# Reviewing an antibody Fv against PHIKZ041.3

An arginine in a loop of the target, PHIKZ041.3, was the most distinctive residue of this site, ringed in the starting model by acidic, aromatic and aliphatic side chains of an antibody Fv. All structures here were predicted, and every change in binding was computed from them rather than measured.

Target sequence: MNSLAYKTTVVFGKTYRVTGNKAFISILDSRGNICFELNIVEKKACQPCNNFRRYCSGIGIAPGDLIKKILNSIN

Starting Fv: VH: EVQLQESGPGLVKPSETLSLTCTVSGFSLTSYAVSWVRQPPGKGLEWLGVMYDNGDTDYNSVFKSRLTISKDNSKNQVSLKLSSVTAADTAVYYCARVVIVDKSLDYWGQGTLVTVSS VL: DIVLTQSPDSLAVSLGERATINCRASESVEDGRLTWLHWFQQKPGQPPKLLIYRGSTRASGIPDRFSGSGSRTDFTLTISSLQAEDVAVYYCHQFYNNTQTFGGGTKVEIK

Predicted structure:
Amino acid sequence: MNSLAYKTTVVFGKTYRVTGNKAFISILDSRGNICFELNIVEKKACQPCNNFRRYCSGIGIAPGDLIKKILNSIN
Amino acid sequence: EVQLQESGPGLVKPSETLSLTCTVSGFSLTSYAVSWVRQPPGKGLEWLGVMYDNGDTDYNSVFKSRLTISKDNSKNQVSLKLSSVTAADTAVYYCARVVIVDKSLDYWGQGTLVTVSS
Amino acid sequence: DIVLTQSPDSLAVSLGERATINCRASESVEDGRLTWLHWFQQKPGQPPKLLIYRGSTRASGIPDRFSGSGSRTDFTLTISSLQAEDVAVYYCHQFYNNTQTFGGGTKVEIK
């Protein structure tokens, strides 16, 4: 009830949770760690975290492309 | 109604393995993580490890060499094994539900006292 | 590992007065805009009870007199008007990244 509102998706066999409010959107990995955050009010994105970038490099996808795929899968 | 209940032997001999089971109801182990936390008598809370919904685990580095957490989703059970126990392992042992997106421990079991004694 | 230092170790507060408990983390417990710092209440013979999570959000059923504030490394739990049932030990807890730690606890008593 008091938890963050979120939507769950699976992309390339990995679970992500997308959460946020009017001020921001965050993509969380299966452990709840942040992959990426977008400040909605300022329209600023934070850099993807190092672990997420390393994962993307290991599977041959740009972090921005995976982020887009994750966000598109919950719409 | 969310519930967690710890069970296992109350007395364990030194050098043996402490085995506990957390039985859950009112939620699925495929949707929530479960943390194990202990409290020696008269002392503070000490995190042991966490079992995630997908089966991954993380352990407190102090205990990692002696600690195994496992689960059976169909039985609604999370198990804790701590090997080579000493008197320092005497504590009340708790399991707690983790809301993964909040990383919060929102429901706790009542705890079970384990005494390590000859 | 992130060390959480609570202060004071104990405090005595008159009924109806404000109690303030501090928690300092050895490193930031924030991940983007998200804060992984929580507060628990524990009464004798009972398990811990979640009071505040993510720095400032009250858990379900927690009275308005409990509030959390702070950011990065410095956090505060405030009980605005202490009640008799608030006599307990209070712990801060962090779950930054993949590890968890607890503060040493603060015992709150009625003066």

Binder residues are marked HC (heavy chain) or LC (light chain), and unmarked residues belong to the target. Numbering is sequential along each chain, with no antibody scheme applied.

That arginine, R31, lay against CDR-H2, which also reached R17. CDR-H3 spanned the target from S3 to N33, CDR-L1 met F24, I34 and E37, and CDR-L2 faced the N-terminal loop. Each variant was built on the baseline, meaning the best design up to that point.

## 1. LC R33S

LC R33 in CDR-L1 rested against F24 and E37 and hydrogen-bonded to E37 through its backbone. With serine in its place, the modelled interface improved, and the variant became the baseline.

Serine kept the F24 contact and the backbone bond while adding a side-chain hydrogen bond to E37. Arginine had formed no salt bridge with that glutamate, so a short hydroxyl was probably better placed to engage it.

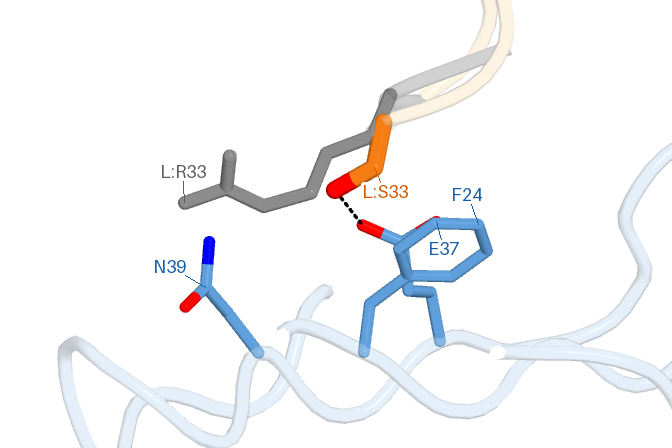
LC R33S beside target F24, E37 and N39, with the old side chain in gray, the new one in orange and target residues in blue. In every panel, a dashed line is a polar contact in that particular model; the text goes by what most predictions agree on, which may be fewer bonds.

## 2. LC S33I and LC L34Y

This variant replaced the new serine with isoleucine and put tyrosine at LC L34, which lay against F24 and I34. The modelled interface deteriorated sharply, and neither mutation was kept.

Isoleucine touched F24 and E37 but could not make the side-chain hydrogen bond. Tyrosine exchanged F24 for S26, and HC D102 lost its packing against S3. The missing hydroxyl, the bulky ring or both may have been responsible.

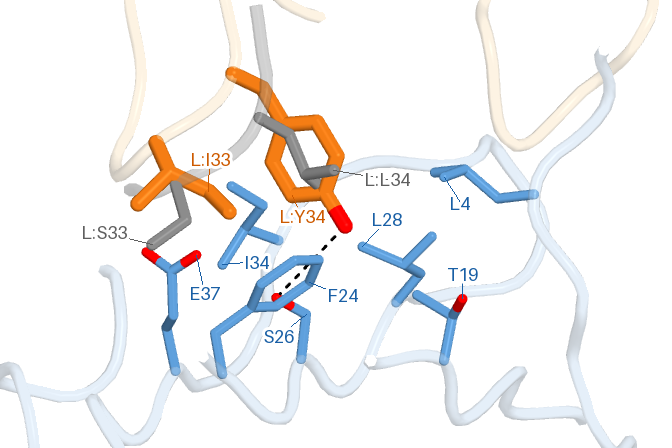
LC S33I and LC L34Y among target residues including F24, S26, I34 and E37.

## 3. HC D53W

HC D53 in CDR-H2, which formed a salt bridge with R17, was changed to tryptophan. A large deterioration of the modelled interface followed, so the aspartate stayed.

The tryptophan could not be placed reliably, leaving its contacts unknown. The mutation removed the charge that paired with R17, and the large ring may also have been hard to accommodate.

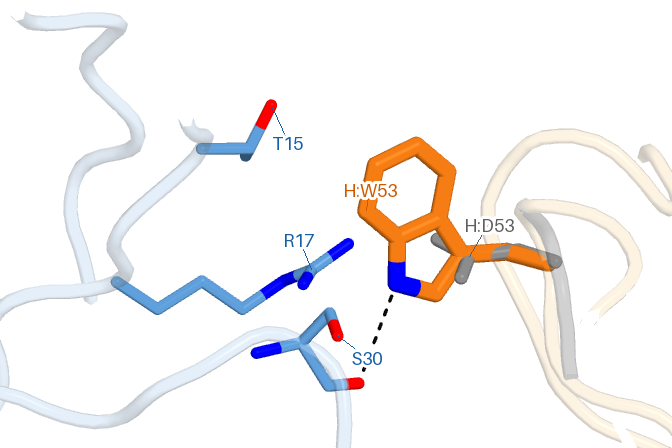
HC D53W with target T15, R17 and S30.

## 4. HC D53T

The same acidic partner of R17 was next replaced by threonine. The modelled interface deteriorated, and the baseline stood.

Threonine made no lasting contact with the target. Because it is close to aspartate in size, the result pointed to the lost salt bridge as a cost in itself, with bulk perhaps explaining the steeper fall for tryptophan.

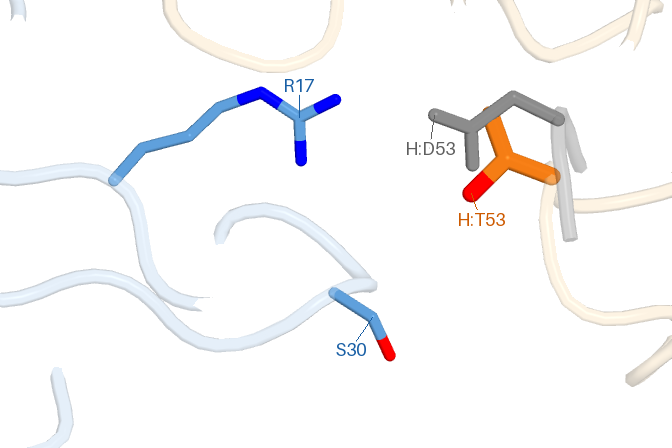
HC D53T with target R17 and S30.

## 5. LC W36R

Arginine replaced LC W36, a framework residue that only grazed G32. This improved the modelled interface and was carried forward.

The arginine hydrogen-bonded to the backbone of G32. Nearby, HC K103 gained a bond to the backbone of R31, and LC L34 came into contact with L28. A flexible donor probably suited the loop's exposed carbonyls better than a rigid indole, and may have let its neighbours settle closer.

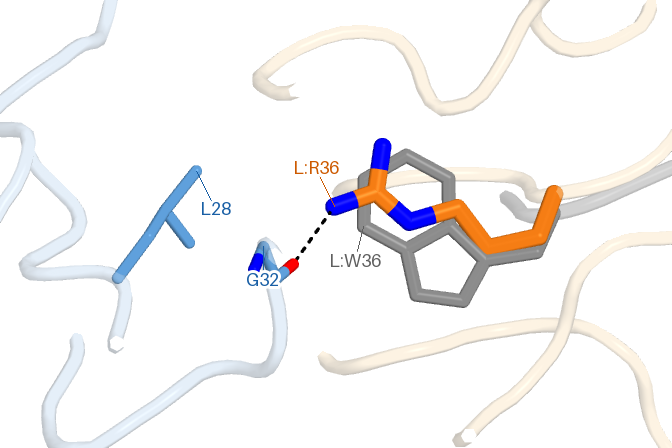
LC W36R with target L28 and G32.

## 6. LC G32N

LC G32 in CDR-L1, in marginal contact with I34 and E37, became asparagine. The modelled interface was essentially unchanged, and glycine was retained.

Asparagine lay against I34, E37 and C46, yet the added contact brought no clear benefit. The cost of partly burying a polar amide, or of losing glycine's backbone freedom, may have offset it.

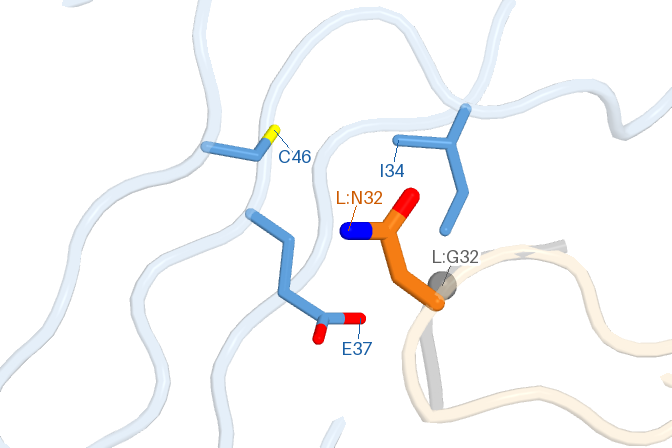
LC G32N with target I34, E37 and C46.

## 7. HC Y52R

HC Y52 in CDR-H2 lay against R31 and was mutated to arginine. The variant was set aside because the modelled interface deteriorated.

The new arginine still touched R31 and hydrogen-bonded to its backbone, but it brought positive charges close together. HC D56 lost its packing against R31, and HC K103 lost its bond to that residue's backbone. Repulsion and the disturbance around it likely outweighed the new bond.

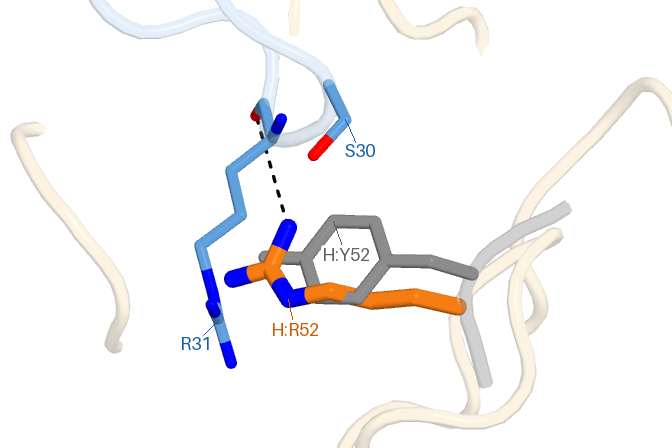
HC Y52R with target S30 and R31.

## 8. HC S31G

HC S31 in CDR-H1, which just brushed R17, was trimmed to glycine. The modelled interface held about level, and the baseline kept its serine.

Glycine made only glancing contact with Y6 and R17. The serine side chain apparently contributed little at this edge of the site.

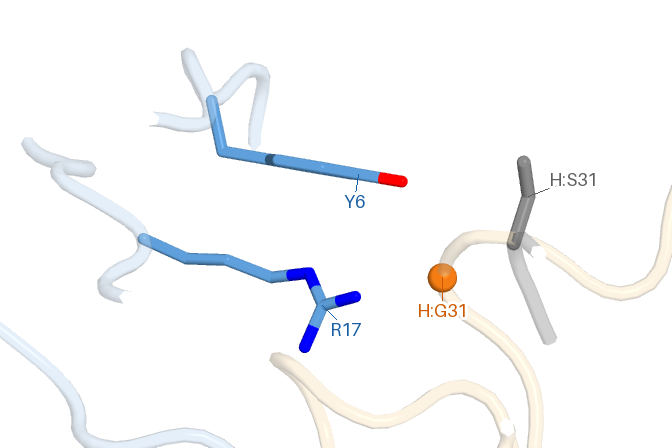
HC S31G with target Y6 and R17.

## 9. HC K103W

HC K103 in CDR-H3 lay across G32 and hydrogen-bonded to N33 and the backbone of R31. When tryptophan replaced it, the modelled interface deteriorated severely, and the mutation was dropped.

Tryptophan preserved the bond to R31 but gave up G32 and N33. HC D102 also lost its packing against S3, and LC D31 its bond to the backbone of I34. Lysine's slender, charged side chain seemed to follow this loop in a way that a broad ring could not.

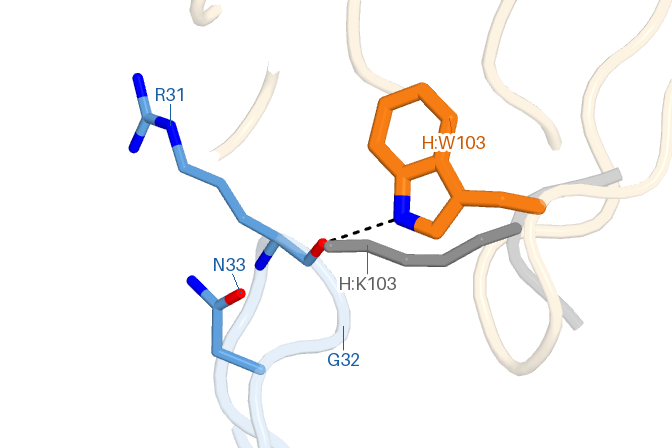
HC K103W with target R31, G32 and N33.

## 10. HC T57N

Asparagine was tried at HC T57, a CDR-H2 residue on the fringe of R31. No appreciable change in the modelled interface resulted, and threonine remained.

The new residue hydrogen-bonded to R31 through its own backbone. Such a bond needs no particular side chain, which may be why the swap mattered so little.

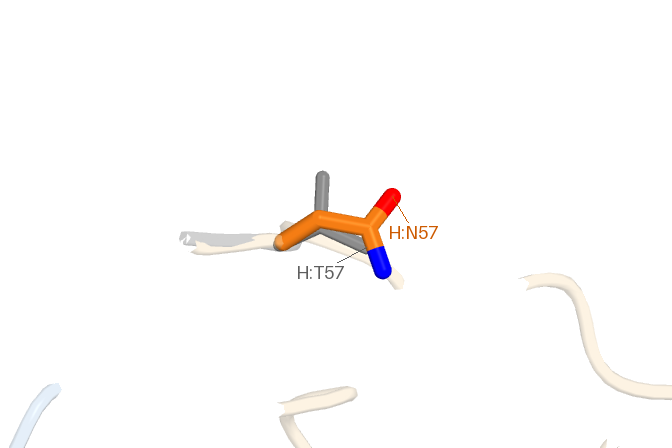
HC T57N, with no target residue near enough to be drawn.

## 11. HC K103E and LC L34W

Glutamate replaced HC K103, the partner of R31, G32 and N33, while tryptophan replaced LC L34, which contacted F24, L28 and I34. Together they made the modelled interface deteriorate greatly, and both were discarded.

Tryptophan spread over L4, T19, F24, S26, L28 and I34, with hydrogen bonds to S26 and E37, and HC I100 and LC N98 gained contact with R31. Glutamate, however, only skimmed the loop, and LC D31 lost its bond to I34. A carboxylate cannot donate to a backbone carbonyl, making the charge reversal a plausible cause, although crowding by tryptophan could not be excluded.

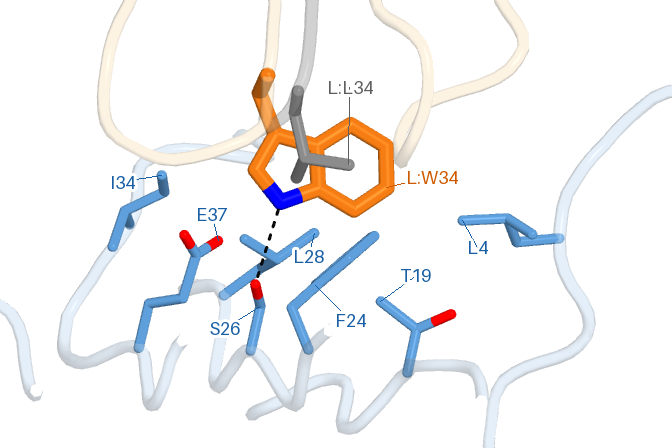
LC L34W among target L4, T19, F24, S26, L28, I34 and E37.

## 12. LC L34G

LC L34 alone was changed to glycine, removing the side chain that met F24, L28 and I34. The modelled interface deteriorated steeply, so leucine stayed.

Glycine had no stable contact with the target. LC D31 lost its bond to I34, and LC S33 lost both its F24 contact and its backbone bond to E37. The leucine probably anchored CDR-L1 on this hydrophobic patch, holding its polar neighbours in position.

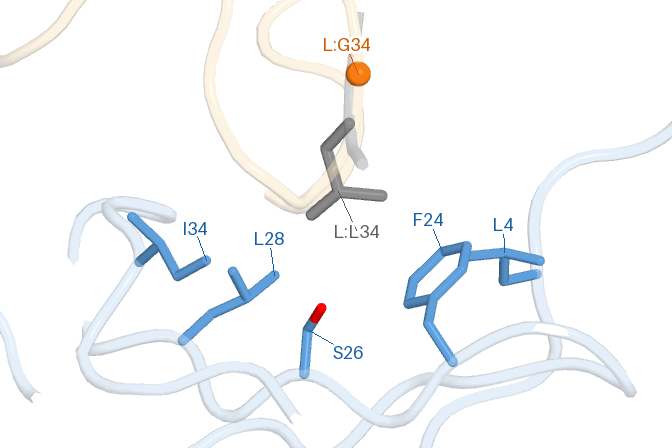
LC L34G with target L4, F24, S26, L28 and I34.

## 13. LC Y53W and LC A59P

LC Y53 in CDR-L2, which lay against N2 and S3 and hydrogen-bonded to their backbones, became tryptophan. Framework residue LC A59, in faint contact with N2, became proline. With this pair the modelled interface improved, and both entered the baseline.

Tryptophan still covered N2 and S3, with a hydrogen bond to N2 replacing the backbone bonds, while proline remained peripheral. A broader ring may have supported the N-terminal loop better, or proline may have stiffened the binder locally. Neither was tested alone, so the credit belonged to the pair.

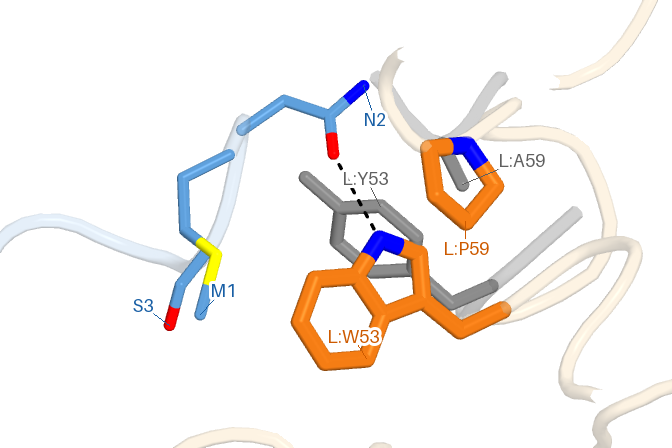
LC Y53W and LC A59P with target M1, N2 and S3.

## 14. LC L34I

LC L34, still seated on F24, L28 and I34, was exchanged for its isomer isoleucine. This left the modelled interface much as it was, and the mutation was not adopted.

Isoleucine kept F24 and reached L4 instead of L28 and I34. A medium-sized aliphatic side chain touching F24 appeared sufficient, with some latitude in its branching.

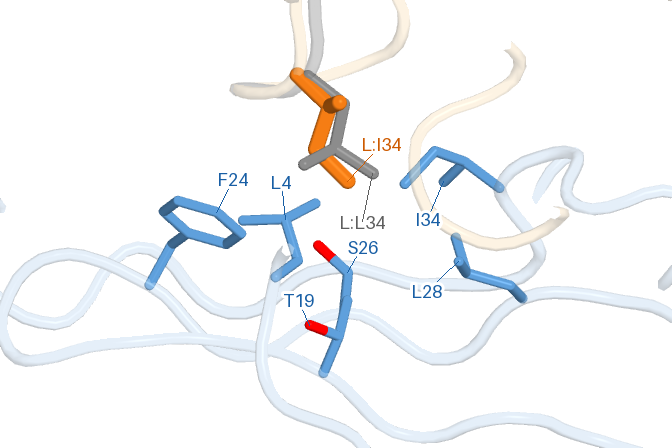
LC L34I among target residues including L4, F24, L28 and I34.

## 15. HC V101I and LC R54E

HC V101 in CDR-H3, nestled among L4, Y6, T19 and L28, became isoleucine. LC R54 in CDR-L2, which touched L4 and hydrogen-bonded to the backbone of N2, became glutamate. The modelled interface deteriorated, and the baseline was retained.

Isoleucine kept valine's contacts and added R17, whereas glutamate made no persistent contact. LC T57 lost N2 and LC S60 lost its bond to M1, although LC W53 gained M1 and HC I100 gained R31. Losing arginine's hold on the N-terminal loop was a likely cause, but the mutations were not separated.

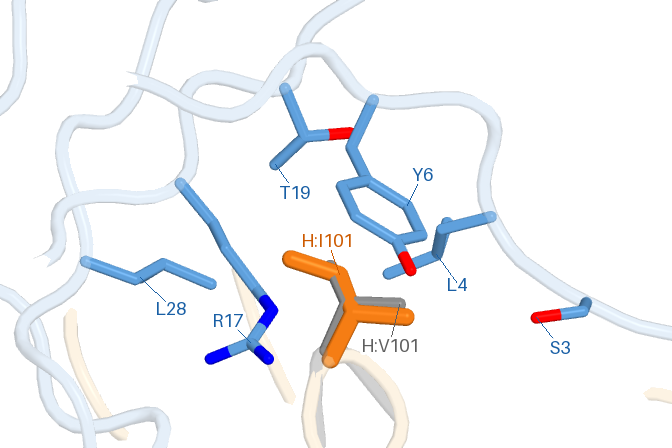
HC V101I among target residues including L4, Y6, R17, T19 and L28.

## 16. HC V101F

Phenylalanine was placed at HC V101, in the same hollow formed by L4, Y6, T19 and L28. The modelled interface deteriorated by a wide margin, and valine was kept.

The ring reached the same target residues as valine, but HC D102 lost its bond to the backbone of L4, and LC L34 lost F24 and L28. Phenylalanine was probably too large for the space and displaced its neighbours.

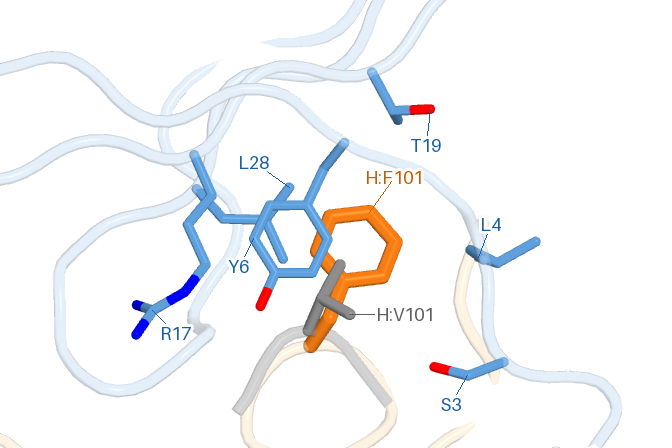
HC V101F among target residues including S3, L4, Y6, T19 and L28.

## The resulting design

The best design was variant 13, carrying LC R33S, LC W36R, LC Y53W and LC A59P on an unchanged heavy chain. Its modelled interface was greatly improved over the start and was predicted with confidence.

Final Fv: VH: EVQLQESGPGLVKPSETLSLTCTVSGFSLTSYAVSWVRQPPGKGLEWLGVMYDNGDTDYNSVFKSRLTISKDNSKNQVSLKLSSVTAADTAVYYCARVVIVDKSLDYWGQGTLVTVSS VL: DIVLTQSPDSLAVSLGERATINCRASESVEDGSLTRLHWFQQKPGQPPKLLIWRGSTRPSGIPDRFSGSGSRTDFTLTISSLQAEDVAVYYCHQFYNNTQTFGGGTKVEIK

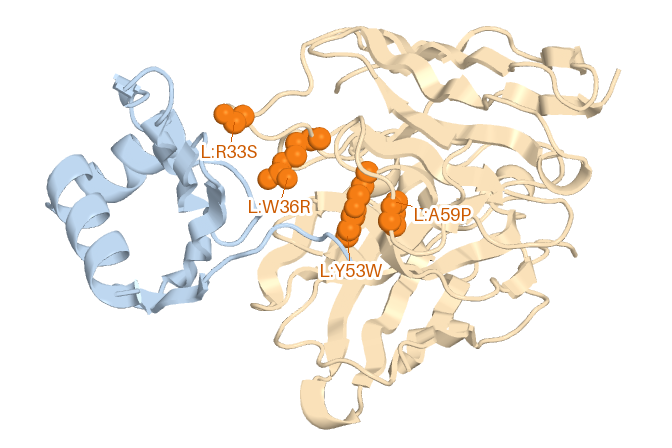
The whole final complex, with the target in pale blue, the binder in pale orange and side chains that differ from the start as orange spheres.

## What the target wanted from a binder

Around the target's arginines, the predictions favored acidic partners: HC D53 for R17, and the unvaried HC D56 and HC D58 for R31, alongside the neutral ring of HC Y52. The backbone of R31 and G32 instead suited long, positively charged donors, HC K103 and LC R36.

The hydrophobic surface around L4, Y6, F24 and L28 favored modest aliphatic side chains, with valine at HC 101 and leucine or isoleucine at LC 34. E37 suited a small hydroxyl at LC 33. The N-terminal loop was best served by LC W53 together with LC P59, with LC R54 retained.

The predictions argued against large rings at HC 53, HC 101 and HC 103, a positive charge at HC 52, and removal of the HC D53 charge or the LC L34 side chain. Aromatics at LC 34 and glutamate at HC 103 or LC 54 were also suspect, though tried only in pairs. Added contacts alone were a poor guide, and the favored designs were those that also preserved the surrounding packing and polar pairings.